# Worked Mutations on a Minibinder for a Bacterial Phosphoesterase

A phenylalanine displayed on a β-strand is the most distinctive feature of this binding site. It belongs to a phosphoesterase from the Terrabacteria group, the target of a 68-residue minibinder. Both the structures and the binding changes are computed, the latter from how a structure prediction model rates each mutant's interface; nothing here is measured.

Target sequence: MRILILSDTHSSNVEMDLSSFDYVFHCGDRGVFKKLDNIYYVRGNCDFRGPKEIEMEINNKKFYITHGDMYGVKQDYNRLFYRAKELNADVVLFGHTHRCAHFEIEDILFINPGAYEDTFYVIIDNDSLEYYMGERCYKKFEFKW

Starting binder, the first reference: MILSFEISYEKDGRRREAKASLNLSSREAELEILGTKFWFLKAGSDASARRWVRFLRRFARRFARRRR

The two are predicted to dock like this:
């Protein structure tokens, strides 16, 4: 299972073979506009189309994807956390802050891949959660399915 | 250079300390508060130690205050 997570691409081009991933999630602000069935994106504060939120179950894990702007994620994560609990999410993917983040609150995992315009993204590769800058993986966490 | 420090906060009428660290070379920040570990990273010139310390202090106190 390989999942690509990116956000805040703005005017940058995504230079990866997106078809090689089982899922591609874009957390908003200029999504990936390729016609592939594995790409899911939410509308950020700079976007004009797409859903604001996505819920998806993968291997009995509930993923919740949002840009985070509606929940004030630049200030703190409390509103986003309570929304995630309301949805019974296991994993929250968000963007907006342009700051990579990894934390777990009450068994809910929160992932911000950073901004792709700065070459940041995340790959889940089976049980490995990998933060990249360009071609360099600079941080790894365990991902529990 | 790694800068380590504690952040004082109040929870349930008690004064507590959160542990924080900044890696100024890698621009990473870590915060441990109320059993939760946060890891952050931000690119760009705005990742000064002063801005990170201010962010972590504010973040820690807001996180503690708004938790049930």
């Amino acid at each position: 299972m390989r999942i690509l997570i990116l956000s805040d691409t703005h005017s940058s081009n995504v230079e990866m073979d997106l078809s090689s991933f089982d899922y591609v999630f874009h957390c908003g602000d200029r999504g990936v506009f390729k016609k592939l069935d594995n790409i899911y994106y939410v509308r950020g504060n700079c976007d004009f189309r797409g859903p604001k939120e996505i819920e998806m179950e993968i291997n009995n894990k509930k993923f919740y994807i949002t840009h985070g702007d509606m929940y004030g994620v630049k200030q703190d994560y409390n509103r986003l956390f309570y929304r995630a609990k309301e949805l019974n999410a296991d994993v929250v993917l968000f963007g907006h802050t342009h700051r990579c983040a990894h934390f777990e609150i009450e068994d809910i995992l929160f992932i911000n891949p950073g901004a792709y315009e700065d070459t940041f993204y995340v790959i889940i590769d089976n049980d490995s959660l990998e933060y990249y800058m360009g071609e360099r993986c600079y941080k790894k966490f365990e991902f529990k399915w | 250079m790694i800068l380590s420090f504690e952040i004082s906060y109040e929870k349930d009428g008690r004064r507590r300390e959160a542990k924080a660290s900044l890696n100024l070379s890698s621009r990473e920040a870590e915060l441990e508060i109320l059993g939760t570990k946060f890891w952050f990273l931000k690119a760009g010139s705005d990742a000064s130690a002063r801005r990170w310390v201010r962010f972590l202090r504010r973040f820690a106190r807001r996180f503690a205050r708004r938790r049930r």

That phenylalanine is target F103. Its strand also carries C100, A101 and H102, and the binder's fourth strand lies alongside, with backbone hydrogen bonds from binder W39 to H102 and from binder L41 to C100. The binder's helix covers a second patch, target K74 to Y82. Each mutant is compared with the reference, the best design so far.

## L to V at position 41, K to A at position 42

Problem: In the reference, L41 on strand 4 pairs with target C100 through its backbone and packs against C100, F120 and Y138. Its neighbor K42 only grazes H98 and R99. Can you tell whether binding gets better or worse with this double mutant?

Solution: Most likely neither, so the starting design stays the reference. V41 is predicted to keep every contact of L41, while A42 has no steady one. Valine is also hydrophobic and only slightly smaller, which probably explains the tolerance.

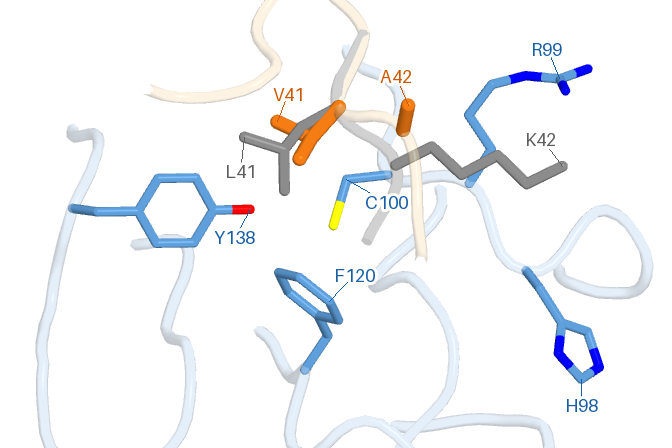
Close-up of L to V at position 41 and K to A at position 42, with the old side chains gray, the new ones orange and target residues including C100, F120 and Y138 blue. Only one of the repeated predictions is pictured each time, with dashes for its possible hydrogen bonds; a bond that most other predictions lack is treated as absent in the text.

## F to L at position 38, F to M at position 40

Problem: F38 packs on target F103, and F40, on the same strand, packs on Y77, R99 and A101. Evaluate how replacing both affects the binder.

Solution: It probably underperforms the reference by a wide margin, and the reference stands. The model finds no reliable placement for the mutant, so there are no new contacts to read. Both replacements are hydrophobic but lack an aromatic ring, a plausible reason, though the two mutations are not separated.

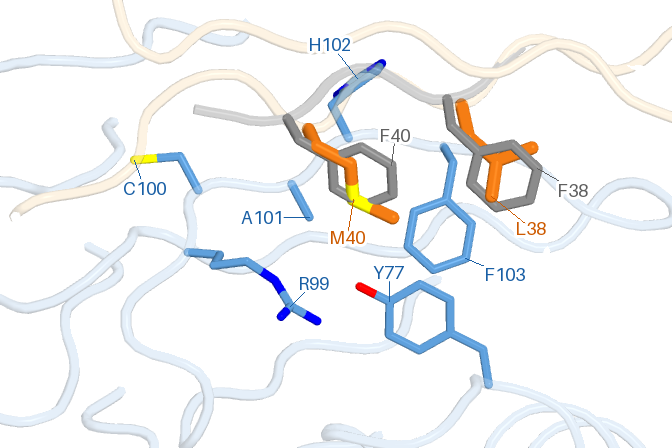
Close-up of F to L at position 38 and F to M at position 40, with target residues including Y77, A101 and F103.

## D to E at position 46, R to Y at position 67

Problem: D46 sits in a loop without steady target contact. R67, just past the helix, forms a salt bridge with target E106. We are deciding which designs to keep: should this mutant bind worse than the reference?

Solution: No, it is expected to bind better, and it becomes the new reference. Y67 packs on F81 and I105 and hydrogen-bonds to E106; E46 still touches nothing steadily. The tyrosine probably helps by adding aromatic contact while still engaging E106, but the pair was tested together.

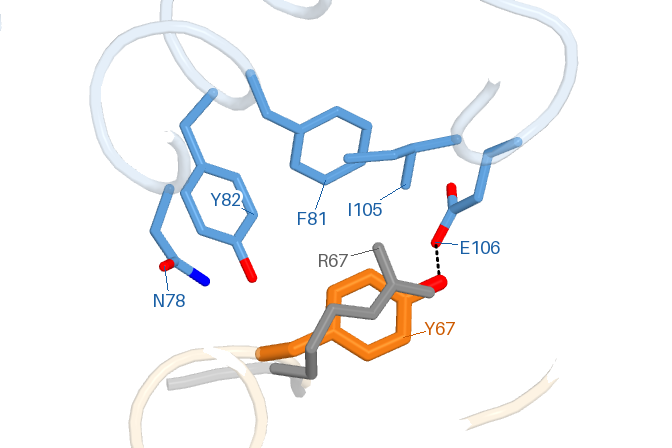
Close-up of R to Y at position 67, with target residues N78, F81, Y82, I105 and E106.

## F to R at position 59, F to Y at position 63

Problem: Both residues lie on the helix. F59 packs on target D76 and Y77, and F63 on I105. So if these mutations are introduced, does binding go down?

Solution: Yes, it is predicted to drop sharply, and the reference is kept. No trustworthy pose emerges. A likely contributor is the charged arginine replacing a hydrophobic side chain beside Y77, although the part played by Y63 cannot be separated.

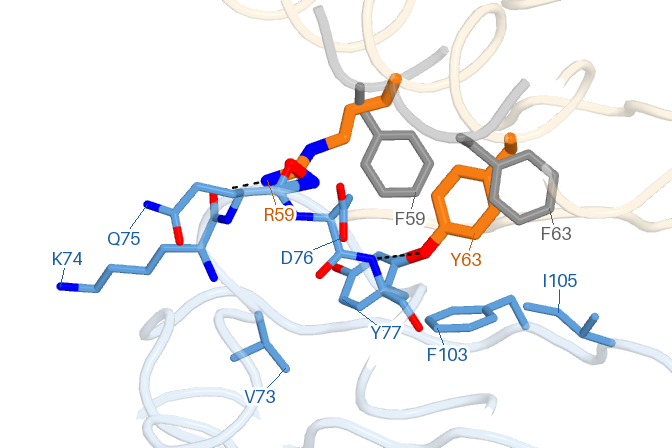
Close-up of F to R at position 59 and F to Y at position 63, with target residues including D76, Y77 and I105.

## E to Q at position 28, F to Q at position 38

Problem: E28, on strand 3, lightly touches target K139. F38 now packs on both Y77 and F103. Would this pair be considered affinity-maturing?

Solution: No, it is predicted to erode affinity severely, so the reference is unchanged. The mutant has no dependable pose. Glutamine at 38 is polar and has no ring to offer two aromatic neighbors, which may be the cause; the lost charge at 28 could also contribute.

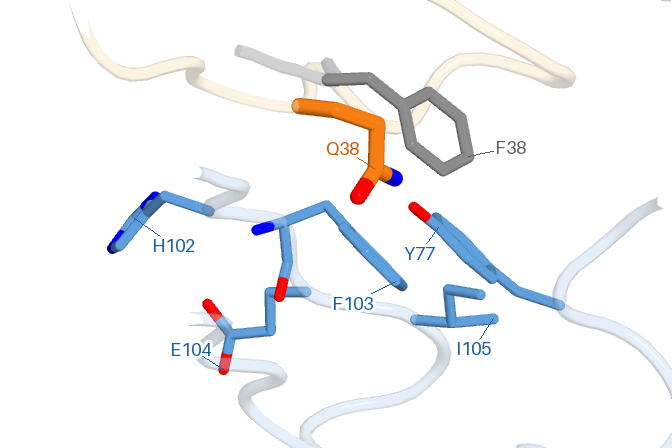
Close-up of F to Q at position 38, laid onto the earlier design's pose, with target residues including Y77 and F103.

## E to K at position 30, R to G at position 66

Problem: E30 on strand 3 makes slight contact with target K139. R66 on the helix packs on D76 and N78 and forms a salt bridge with D76, though it also sits near the like-charged R79. Does the binder bind better with these mutations?

Solution: No, much worse by prediction, and the reference holds its place. The complex cannot be placed with confidence. Charge offers a likely reason: K30 would bring a positive group toward K139, and G66 has no side chain to pair with D76. Which matters more is unknown.

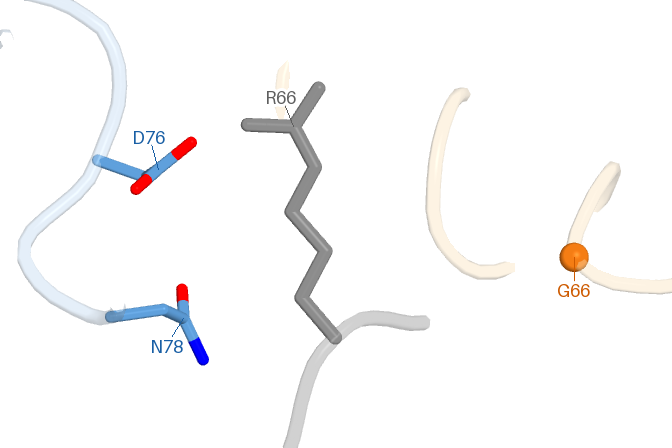
Close-up of R to G at position 66, laid onto the earlier design's pose, with target residues D76 and N78.

## E to K at position 28, L to R at position 41

Problem: E28 lightly touches target K139. L41 pairs with C100 through its backbone and packs on C100, F120 and Y138. Does binding get better or worse with this mutant?

Solution: Worse, most likely, and by a large amount; the reference remains. Again no pose is reliable. R41 puts a charge where a hydrophobic side chain packed, and K28 faces a like charge at K139. Either could be responsible.

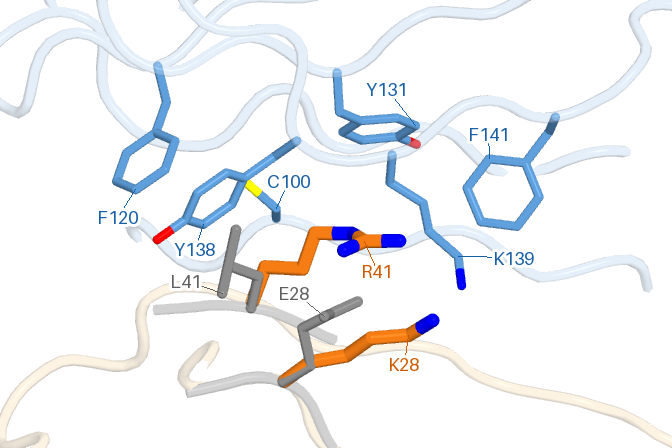
Close-up of L to R at position 41 and E to K at position 28, laid onto the earlier design's pose, with target residues including C100, F120 and K139.

## E to A at position 28, T to S at position 36

Problem: E28 has its light contact with target K139, and T36, at the start of strand 4, brushes E104 and I105. Evaluate this mutant against the reference.

Solution: It probably underperforms the reference, which stays in place. A28 has no steady contact, while S36 keeps the light touches of T36. Elsewhere, F38 gains I105 and W39 gains Y138, but W52 loses R99 and F59 loses D76. Losing the negative charge near K139 is one possible reason.

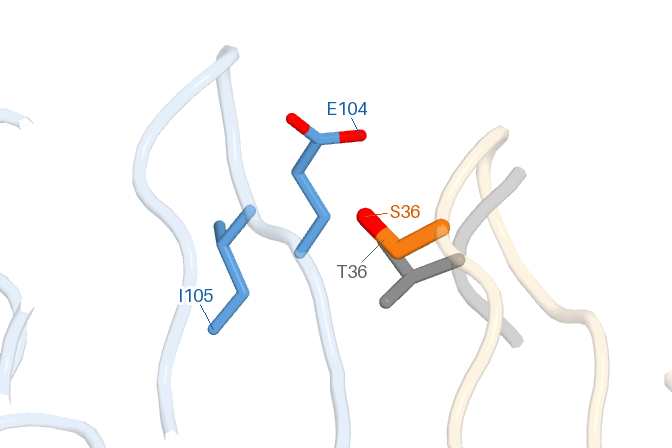
Close-up of T to S at position 36, with target residues E104 and I105.

## S to F at position 26, F to R at position 38

Problem: S26, in a loop, lightly touches target Y138. F38 packs on Y77 and F103. Should this mutant bind the target worse than the reference?

Solution: Yes, far worse by prediction, and the reference carries on. No confident arrangement is found. R38 replaces an aromatic ring with a charged chain between two aromatic target residues, a plausible reason, with F26 an untested partner.

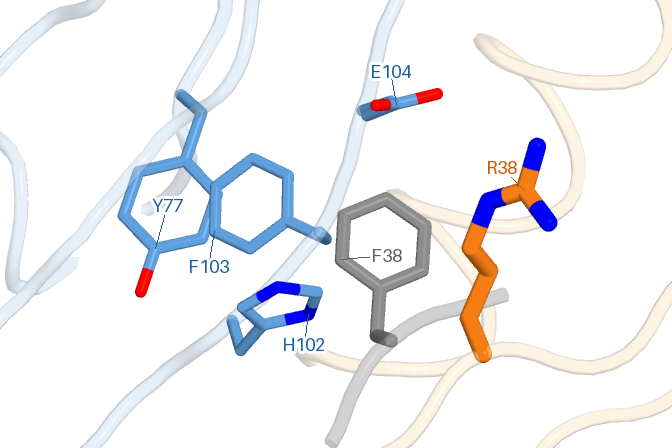
Close-up of F to R at position 38, with target residues Y77, H102, F103 and E104.

## S to R at position 45, F to L at position 59

Problem: S45, in the loop after strand 4, has no steady contact. F59 on the helix packs on target D76 and Y77. If both mutations go in, does binding go down?

Solution: No, it is predicted to go up, and this mutant becomes the reference. L59 keeps both contacts, as a hydrophobic side chain can, while R45 touches nothing steadily. Nearby, the R58 side chain gains hydrogen bonds to Q75 and to the backbone of K74. Those may account for the gain, but no single mutation earns the credit.

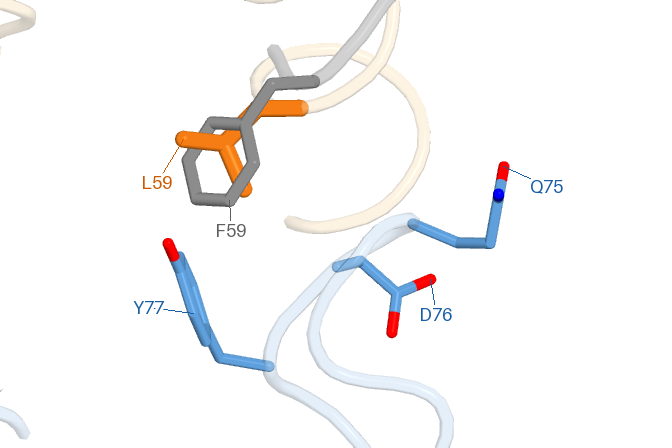
Close-up of F to L at position 59, with target residues Q75, D76 and Y77.

## F to G at position 63, Y to L at position 67

Problem: F63 packs on target I105, and Y67 hydrogen-bonds to E106. Would replacing both be an affinity-maturing change?

Solution: No, it is predicted to erode affinity, so the reference is retained. G63 merely grazes N78; L67 packs on I105 but loses the bond to E106. The mutant gives up two aromatic rings at once, which may be why.

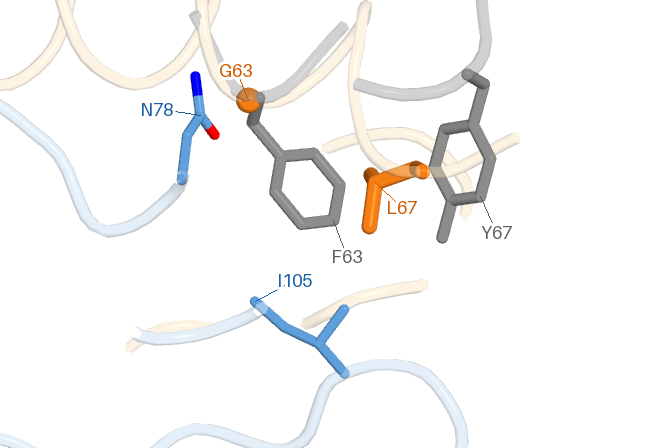
Close-up of Y to L at position 67 and F to G at position 63, with the old binder laid onto the new pose and target residues N78 and I105.

## I to L at position 2, K to F at position 42

Problem: I2, on strand 1, has no steady target contact. K42 lightly touches H98 and R99. Does the binder bind better with these mutations?

Solution: Yes, better by prediction, and the mutant is the new reference. L2 still touches nothing, and F42 only brushes F120. The notable gains lie in the neighboring loop, where R45 now forms a salt bridge with D118 and E46 one with R99. These opposite-charge pairs may explain the improvement, though neither involves a mutated residue.

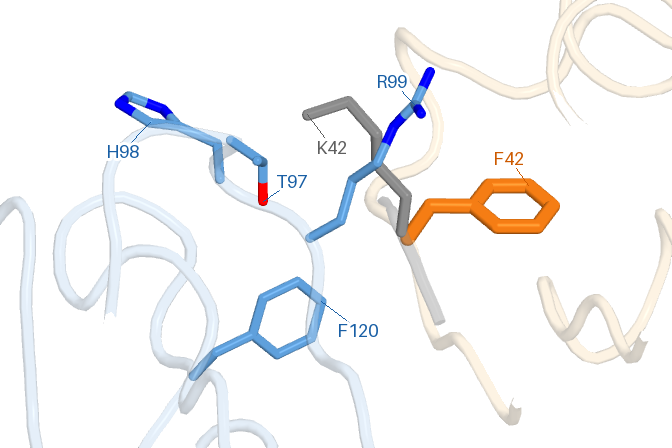
Close-up of K to F at position 42, with target residues T97, H98, R99 and F120.

## S to Y at position 26, R to M at position 45

Problem: S26 has no steady contact in this reference. R45 hydrogen-bonds to target H98 and forms a salt bridge with D118. Is binding better or worse with this mutant?

Solution: Worse, most likely, and the reference stays. Neither Y26 nor M45 makes steady contact, and the E46 salt bridge with R99 disappears too. Methionine carries no charge to pair with D118, a probable reason.

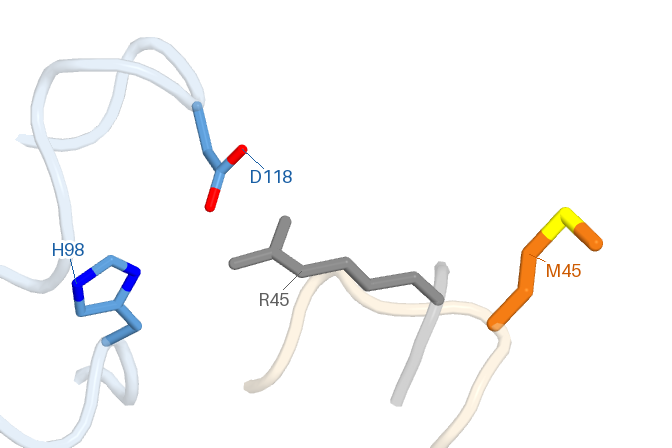
Close-up of R to M at position 45, with target residues H98 and D118.

## K to G at position 37, F to L at position 40

Problem: K37 on strand 4 lightly touches target H102, F103 and E104. F40 packs on Y77 and A101. Evaluate the double mutant.

Solution: It probably underperforms the reference, which is kept. G37 retains the light touches, but L40 holds only A101. R45 loses its salt bridge with D118 and R58 its hydrogen bonds to Q75, despite a new E28 salt bridge with K139. Leucine's lack of a ring to set against Y77 may contribute.

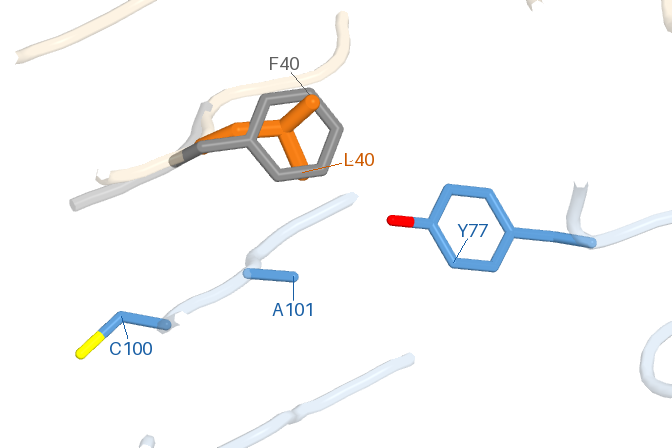
Close-up of F to L at position 40, with target residues Y77, C100 and A101.

## K to E at position 37, F to Y at position 55

Problem: K37 lightly touches H102, F103 and E104. F55, on the helix, grazes K74, Q75, Y77 and R99. Should this mutant bind worse than the reference?

Solution: Yes, worse by prediction, and the reference is unchanged. Y55 gains a hydrogen bond to Y77 and packs on R99, and E28 gains a salt bridge with K139, yet R58 loses its contacts with Q75. E37 also brings a negative charge near E104, one possible cause.

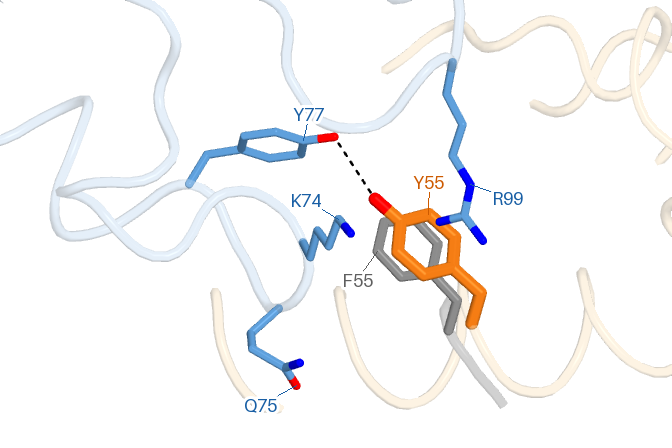
Close-up of F to Y at position 55, with target residues K74, Q75, Y77 and R99.

## F to T at position 63, Y to F at position 67

Problem: F63 packs on target I105. Y67 packs on F81 and E106 and hydrogen-bonds to E106. If both are replaced, does binding go down?

Solution: No, it is predicted to hold steady, which leaves the reference in place. T63 only grazes N78, and F67 has no steady contact. The contacts do not explain why so much can be lost without a predicted penalty.

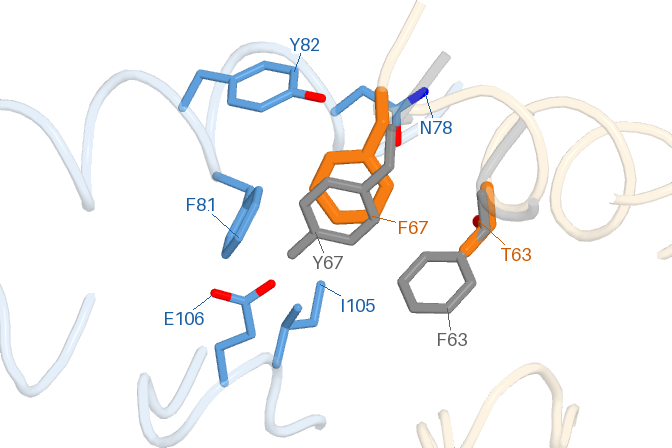
Close-up of Y to F at position 67 and F to T at position 63, with target residues including F81, I105 and E106.

## L to A at position 41, F to L at position 42

Problem: L41 pairs with C100 through its backbone and packs on C100 and F120. F42 brushes F120. Would this pair count as affinity-maturing?

Solution: No, affinity is predicted to erode, and the reference stands. A41 keeps the backbone bond and packs on C100 and Y138, but loses F120; L42 has no steady contact. Alanine's smaller hydrophobic surface is a likely reason.

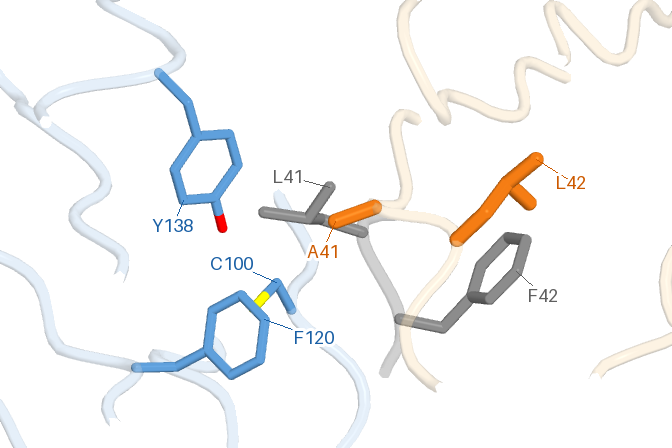
Close-up of L to A at position 41 and F to L at position 42, with target residues C100, F120 and Y138.

## The best design

The best design overall is the mutant that introduced L2 and F42, which also carries Y67, E46, R45 and L59 from earlier steps. Its predicted gain over the starting binder is large.

Final binder: MLLSFEISYEKDGRRREAKASLNLSSREAELEILGTKFWFLFAGREASARRWVRFLRRLARRFARRYR

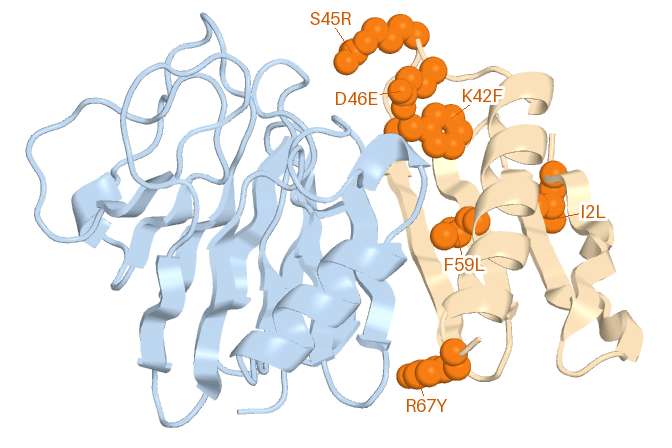
The whole final complex, with the target pale blue, the binder pale orange and the side chains that differ from the start shown as orange spheres.

## What this target wants from a binder

The predictions favor a hydrophobic, largely aromatic strand against target C100 to F103. Position 38 appears to need phenylalanine: leucine, glutamine and arginine all accompany large losses, though always with a second mutation. Phenylalanine is also favored at 40. Position 41 seems to want a mid-sized hydrophobic residue; valine is tolerated, alanine is worse and arginine far worse. W39 was never varied, but its contacts suggest keeping it.

On the helix, position 59 favors a hydrophobic side chain, with leucine serving well and arginine poorly. R66 looks worth keeping near the acidic D76 and E106. At 67, tyrosine is favored over the original arginine, while phenylalanine may do as well. Position 63 is less clear, since threonine was tolerated alongside F67 but glycine alongside L67 was not.

Charge should complement the target: arginine at 45 for D118, glutamate at 46 for R99, and negative residues at 28 and 30 near K139. The designs to avoid, on these predictions, put charged or polar side chains into the hydrophobic positions of strand 4, or positive ones beside K139. Because mutations came in pairs, each lesson remains provisional.